Nanobody design against a phage tail assembly chaperone-like protein

The site on this phage tail assembly chaperone-like domain-containing protein posed a problem of mixed chemistry. Its helices displayed alanines and larger aliphatic side chains among arginines and acidic residues, so a binder had to cover nonpolar surface while leaving nearby charges with either a partner or access to water.

Target sequence: MRPAPAVTLPLPDALHAIVEPFNQGEDERIWRAAELAAVTWLRDRHRDQLEIKVPTALSDNQYNELLVYMQSLRDWPQSPDFPQAEHRPVAPSWIAEQTQ

Starting nanobody (VHH): EVQLVESGGGLVQAGGSLRLFCAASGFTSDSAVYAWLRQAPGKRREWVADIGDDSFIFYADSVKDRFTISRDNAKNTVSLQMNSLKPEDTAIYFCARFEAGLVGGVPDPGGKIIYWGQGTQVTVSS

All structures and outcomes here were computed, with no experimental measurement. Residues are numbered sequentially along each chain, and mutations always refer to the binder.

In the starting design, which was the first lead, binder Val33, Trp47 and Phe98 covered the target helix around Ile30 and Ala33. Binder Phe56 and Phe58 lay against arginine-rich surface. Salt bridges joined binder Arg45, Asp50 and Asp53 to target Glu26, Arg32 and Arg43, respectively.

1. Predicted binding strength for the S55E and F98E candidate was far lower than for the current lead. Binder Phe98, in CDR3, had covered target Ile30, Ala33 and Ala34, whereas Ser55 in CDR2 only grazed target Arg74. The new complex could not be placed reliably. Forcing a carboxylate onto a nonpolar patch was a plausible cause, but neither mutation was tested alone.

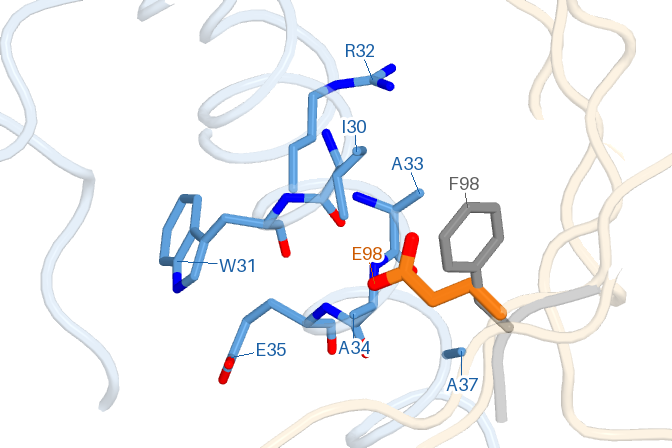
F98E is laid onto the earlier pose near target Ile30, Ala33 and Ala34, with the old side chain gray, the new one orange and target residues blue. Here and below, any dashes link polar atoms that lie close in one sampled model; the text counts only contacts that most of the models share.

2. With F56D, V103T, V106P and G110R, the complex was predicted to form less readily. Binder Asp56 made a salt bridge to target Arg74, replacing the ring's packing against target Arg43, Met70 and Arg74. The mutated CDR3 positions had no lasting contact before or after, and binder Ser31 lost its contacts as the pose moved. An ion pair may have been poor compensation for the aromatic surface.

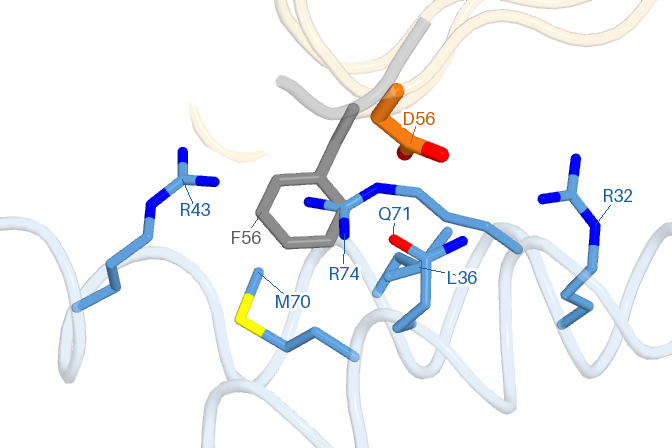
F56D is shown with target Arg43, Met70 and Arg74.

3. The V33A mutation seemed to do little to predicted binding. In CDR1, valine had spanned target Ala33, Leu36 and Ala37, while alanine reached only the first. The binder repositioned, losing its Ser31 contacts but gaining others, including Phe56 against target Leu36. These changes may have cancelled out, and valine was kept.

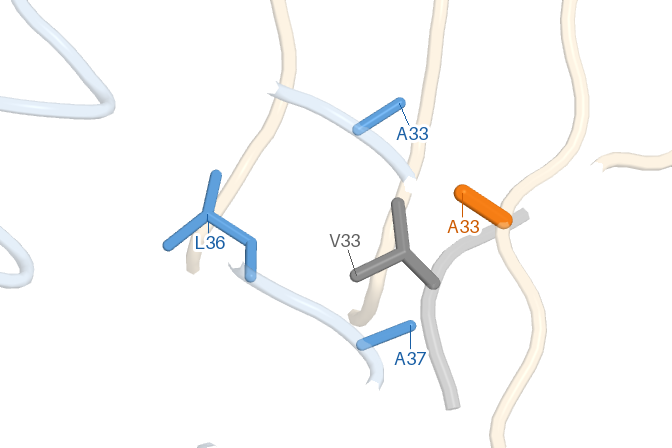
V33A is shown with target Ala33, Leu36 and Ala37.

4. With F58V and E99Q, predicted binding went up, and this candidate became the current lead. In CDR2, Val58 kept the contact with target Pro77 but gave up those with target Arg29 and Arg32. Binder residue 99 still only brushed target Ala37. In the shifted pose, target Glu26 exchanged its salt bridge with binder Arg45 for a hydrogen bond to the binder's Trp47 backbone. These contacts did not clearly explain the gain.

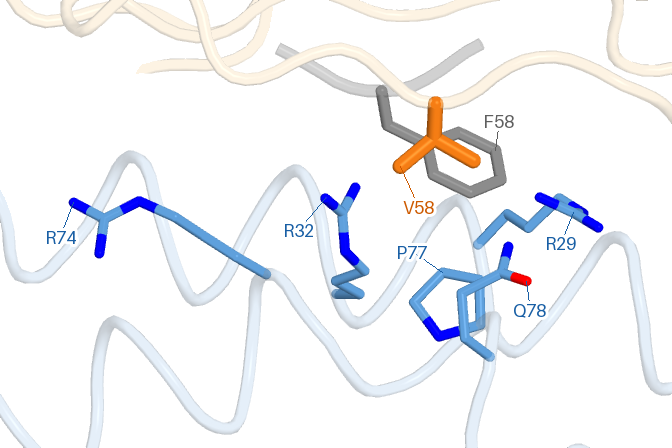
F58V is shown with target Arg29, Arg32 and Pro77.

5. Modelled binding strength for I114H with Y115V was far below that of the current lead. Both CDR3 positions touched the target only lightly, moving from its Val7 toward its Thr8 and Leu9. The binder's framework rearranged its contacts, regaining the Arg45 salt bridge and losing the Trp47 hydrogen bond. With so little direct contact at stake, the original residues may have mattered by supporting the loop's shape.

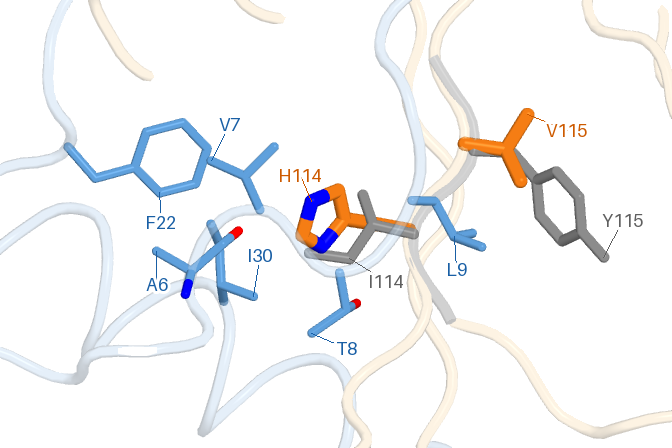
I114H and Y115V are shown near target Val7, Thr8, Leu9 and Ile30, with the old binder laid onto the new pose.

6. After G52L, the complex was expected to form more readily, and the mutation was carried forward. Glycine at this CDR2 position had made no persistent contact, whereas leucine reached lightly to target Leu36, Thr40, Arg43 and Met70. The pose changed, giving binder Gln39 and Arg45 hydrogen bonds around target Glu20 at the expense of contacts from binder Ser31 and Val33. Leucine probably helped by occupying empty space between the partners.

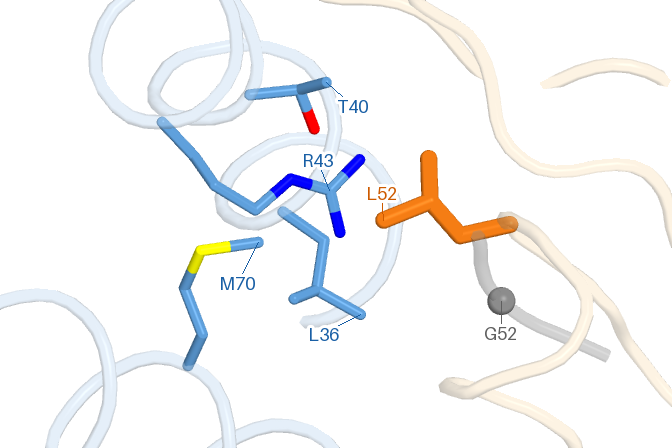
G52L is shown with target Leu36, Thr40, Arg43 and Met70.

7. The D50V and P107M mutations seemed to hurt predicted binding severely. Binder Asp50 had paired with target Arg32, and Pro107 in CDR3 had rested on target Ala38 and Trp41. No dependable pose emerged for the candidate. Leaving the arginine without its countercharge or removing the proline's restraint on the loop could each have contributed.

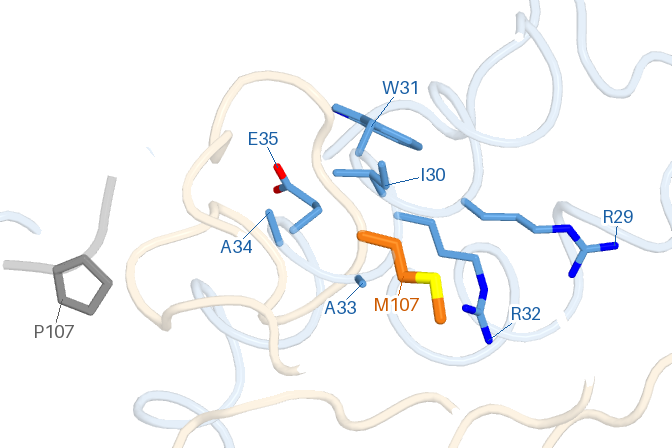
P107M is laid onto the earlier pose, with target residues Arg29 through Glu35 drawn.

8. With F98L and V106Y, computed binding stayed put, and the current lead was retained. Binder Leu98 covered target Ile30 and Ala33 as phenylalanine had, and binder Tyr106 took over valine's contact with target Thr99. Set beside candidate 1, this suggested that position 98 needed nonpolar bulk more than an aromatic ring.

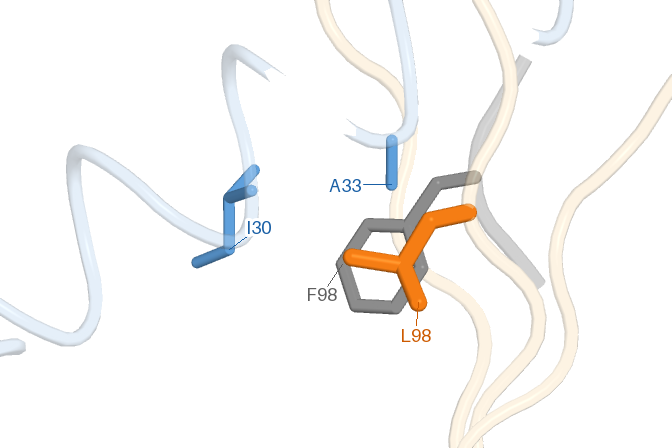
F98L is shown with target Ile30 and Ala33.

9. Predicted binding strength for V58N with I113Q was about level with the current lead, which stayed in place. Binder Val58 had by now settled against target Arg74. Asparagine hydrogen-bonded to that residue's backbone and to target Arg29 and Gln78, and lay against target Arg32 and Pro77. Binder Gln113, like isoleucine, found no regular partner. Loss of the framework hydrogen bonds around target Glu20 in the new pose may have offset the gains.

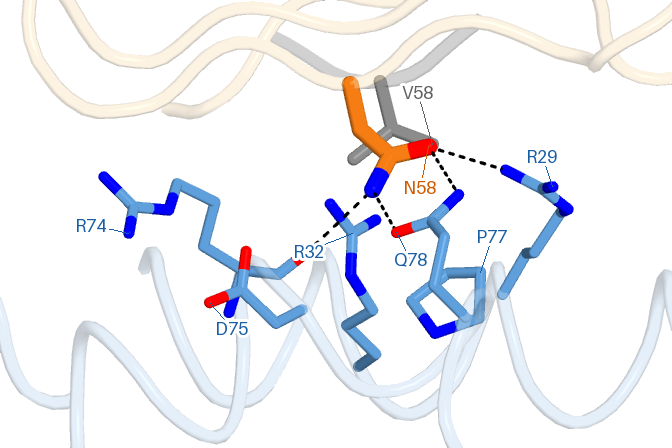
V58N is shown with target Arg29, Arg32, Arg74, Pro77 and Gln78.

10. With Q99E and P107Y, the complex was predicted to form about as readily, and neither mutation was kept. Binder residue 99 remained at the margin of target Ala34 and Ala37. Binder Tyr107 gave up proline's packing on target Ala38 and Trp41 and merely skimmed target Glu35. As the pose adjusted, binder Leu52 settled onto target Thr40, perhaps compensating. Proline therefore appeared replaceable, which cast more suspicion on D50V in candidate 7.

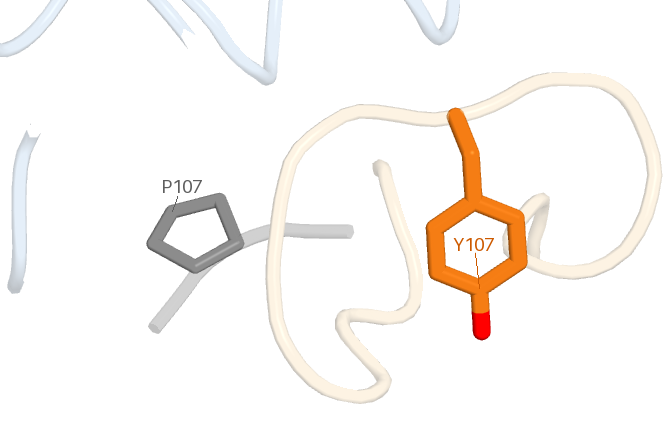
P107Y is shown with the old binder laid onto the new pose and no target residue near enough to draw.

11. The combination of V58N, Q99E, V106G and I113Y seemed to help predicted binding, and it became the current lead. Binder Asn58 again hydrogen-bonded to target Gln78 and the Arg74 backbone, while Tyr113 gave CDR3 a new contact with target Ala4 and Pro5. Binder Gly106 let go of target Thr99, and the restored Glu99 stayed peripheral. The pose traded the hydrogen bonds around target Glu20 for closer packing of binder Leu52 on target Leu36 and Thr40. Comparison with candidate 9 made the tyrosine a plausible contributor, although its effect was never isolated.

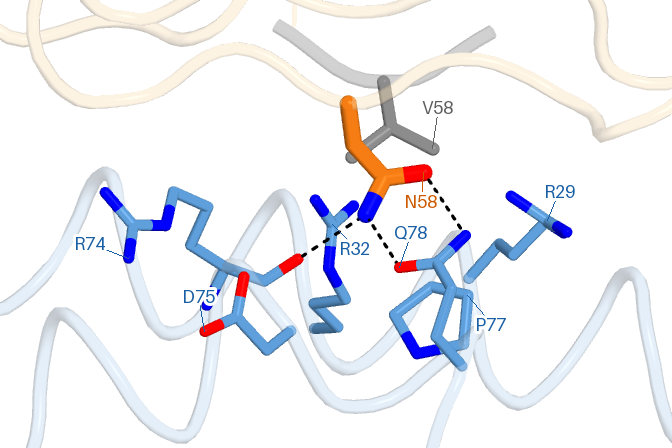
V58N is shown with target Arg32, Arg74, Pro77 and Gln78.

12. With A32T, V33L, L52G and E99D, predicted binding went down sharply. Binder Gly52 lost leucine's contacts with target Leu36 and Thr40, and binder Leu33, despite its greater size, retained only target Ala33. Binder positions 32 and 99 had little contact either way. The altered pose also brought binder Asp53 close to the like-charged target Asp44. Lost packing and repulsion probably both contributed.

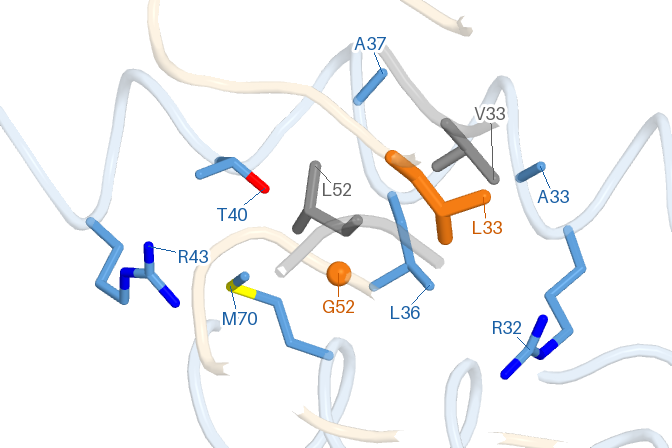
V33L and L52G are shown with target Ala33, Leu36, Ala37 and Thr40.

13. Computed binding strength for L52V with G110M was much lower than for the current lead. Binder Val52 still reached target Leu36 but no longer Thr40, and binder Met110 gained no stable contact. The binder shifted, losing Asn58's packing and the hydrogen bond from its Tyr59 backbone to target Gln78. Valine may have been too short, though replacing a CDR3 glycine could also have strained that loop.

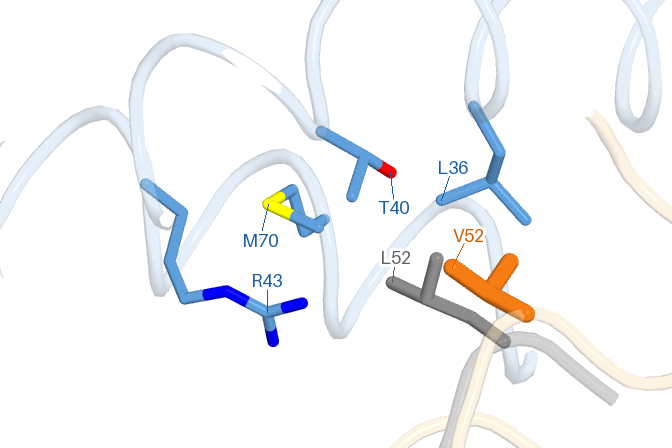
L52V is shown with target Leu36, Thr40, Arg43 and Met70.

14. After L52F alone, the complex was expected to form far less readily. The ring lay against target Ala37 and Thr40, whereas leucine had engaged Leu36 and Thr40. In the displaced pose, binder Val33, Trp47 and Phe56 lost their respective contacts with target Ala37, Ile30 and Gln71, although the framework gained packing on target Phe22. The space appeared to select for shape as well as hydrophobicity.

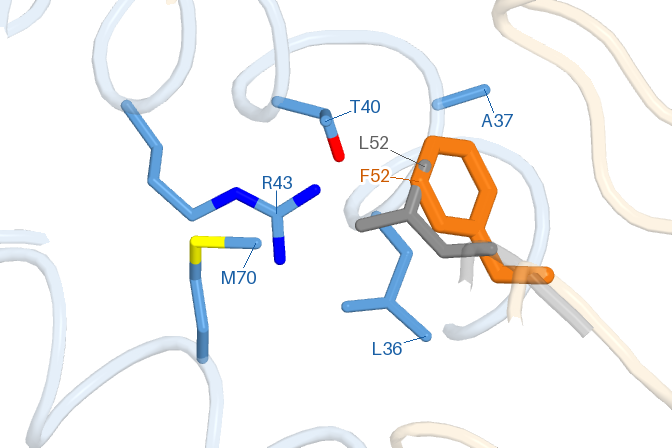
L52F is shown with target Leu36, Ala37 and Thr40.

15. The S31G and A32L mutations seemed to hurt modelled binding. In CDR1, glycine lost serine's contact with target Thr40, while Leu32 only grazed target Ala37, as alanine had. Binder Val33 and Leu52 also both lost contact with target Leu36. The cost may thus have extended from CDR1 into the central nonpolar packing.

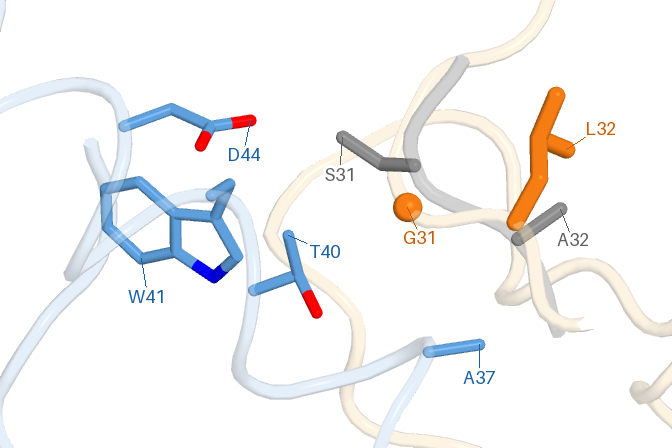
S31G and A32L are shown with target Ala37, Thr40, Trp41 and Asp44.

16. With D54E, A100P, L102V and Y113K, predicted binding stayed about where it was, leaving the current lead unchanged. Binder Lys113 lost tyrosine's contacts with target Ala4 and Pro5, while binder Pro100 added target Ala37 to an existing Ala38 contact. Binder positions 54 and 102 made little or no contact. The pose moved, loosening binder Val33 but restoring the framework hydrogen bonds around target Glu20. Other contacts could apparently substitute for the tyrosine's.

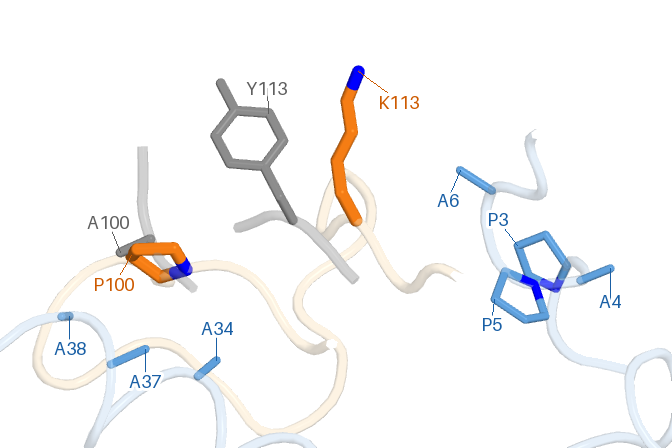
A100P and Y113K are shown with target Ala4, Pro5, Ala37 and Ala38.

17. Predicted binding strength for N58D with P107L was lower than for the current lead. Binder Asp58 gained a salt bridge to target Arg29 but lost the hydrogen bond to the target Arg74 backbone, possibly because aspartate lacks asparagine's amide donor. Binder Leu107 left target Trp41, and binder Leu52, Phe56 and Tyr59 also lost contacts. Either mutation could have been responsible.

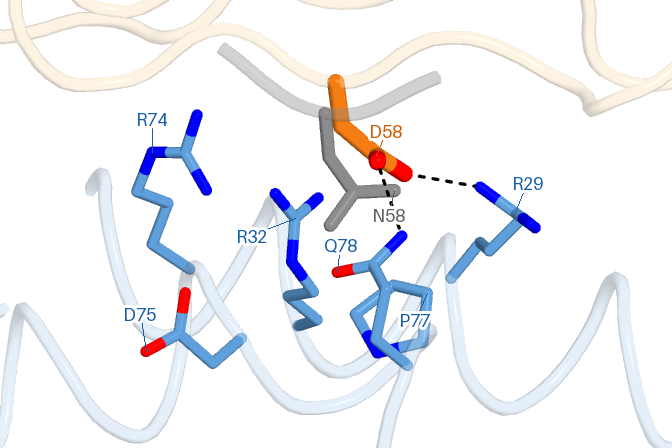
N58D is shown with target Arg29, Arg32, Arg74, Pro77 and Gln78.

18. With L52G alone, the complex was predicted to form far less readily. The packing against target Leu36 and Thr40 vanished, and binder Phe56 lost target Met70 as the pose slid. Binder Asp54 gained salt bridges to target Arg43 and Arg74, but binder Asp53 again approached target Asp44. Removing leucine was thus enough to give a large drop like that of candidate 12, probably because it helped seat CDR2.

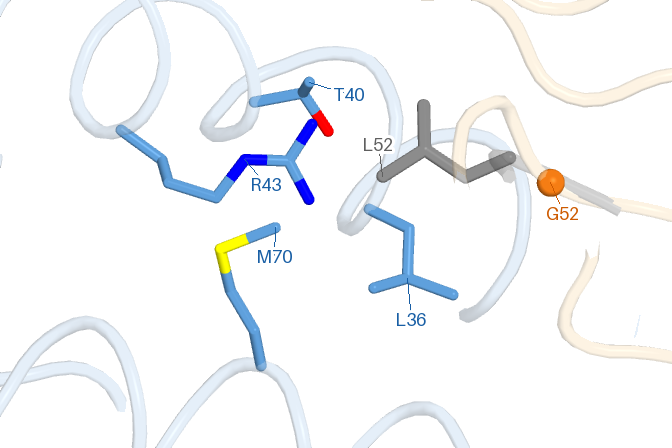
L52G is shown with target Leu36, Thr40, Arg43 and Met70.

19. The S55A mutation seemed to make no real difference to predicted binding and was not kept. Binder residue 55 hydrogen-bonded to target Arg74 through its own backbone both before and after, which likely made the serine hydroxyl dispensable. Binder Pro107 lost its contact with target Trp41 without evident cost.

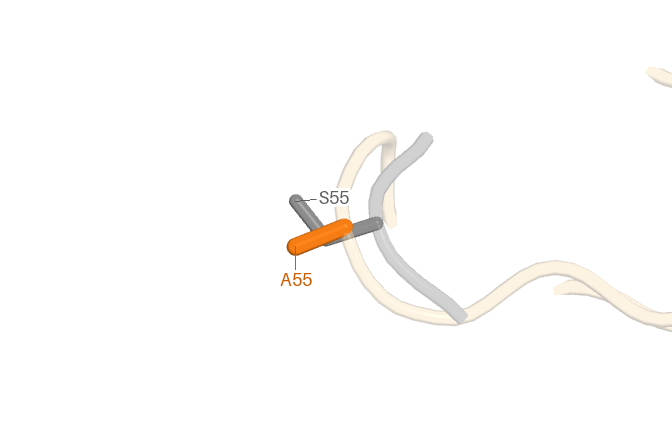
S55A is shown with no target residue near enough to draw.

The best design overall was candidate 11, whose predicted binding was far better than that of the starting design and whose interface was modelled with confidence. It differed from the start by G52L, F58N, V106G and I113Y, since position 58 had passed through valine and position 99 had returned to glutamate.

Final sequence: EVQLVESGGGLVQAGGSLRLFCAASGFTSDSAVYAWLRQAPGKRREWVADILDDSFINYADSVKDRFTISRDNAKNTVSLQMNSLKPEDTAIYFCARFEAGLVGGGPDPGGKYIYWGQGTQVTVSS

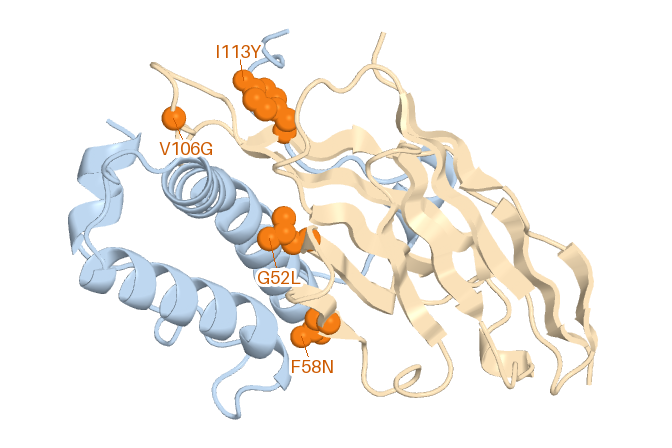
The whole final complex is shown with the target pale blue, the binder pale orange and the side chains that differ from the start as orange spheres.

The predictions favored a binder that laid well-fitted nonpolar side chains along the target helix from Ile30 to Thr40. The clearest preference was for leucine at binder position 52, against target Leu36 and Thr40. Binder Val33, Trp47 and Phe98 completed that surface, with alanine tolerated at 33 and leucine at 98. Beside it, the favored design placed an aromatic ring at 56 against target Met70 and Arg74, and a neutral amide at 58 near target Gln78. Binder Asp50, Asp53 and Arg45 supplied countercharges to target Arg32, Arg43 and Glu26, though none was tested alone. Binder Tyr113 and Pro107 added contacts that appeared replaceable.

The predictions disfavored glycine or phenylalanine at binder position 52 and, less certainly, valine. Combined mutations also argued against placing acids at 56 or 98, removing the charge at 50, or disturbing positions 31 and 32 or 114 and 115. New salt bridges appeared in several candidates with weaker predicted binding, so the models gave no support for trading close nonpolar packing for an added ion pair.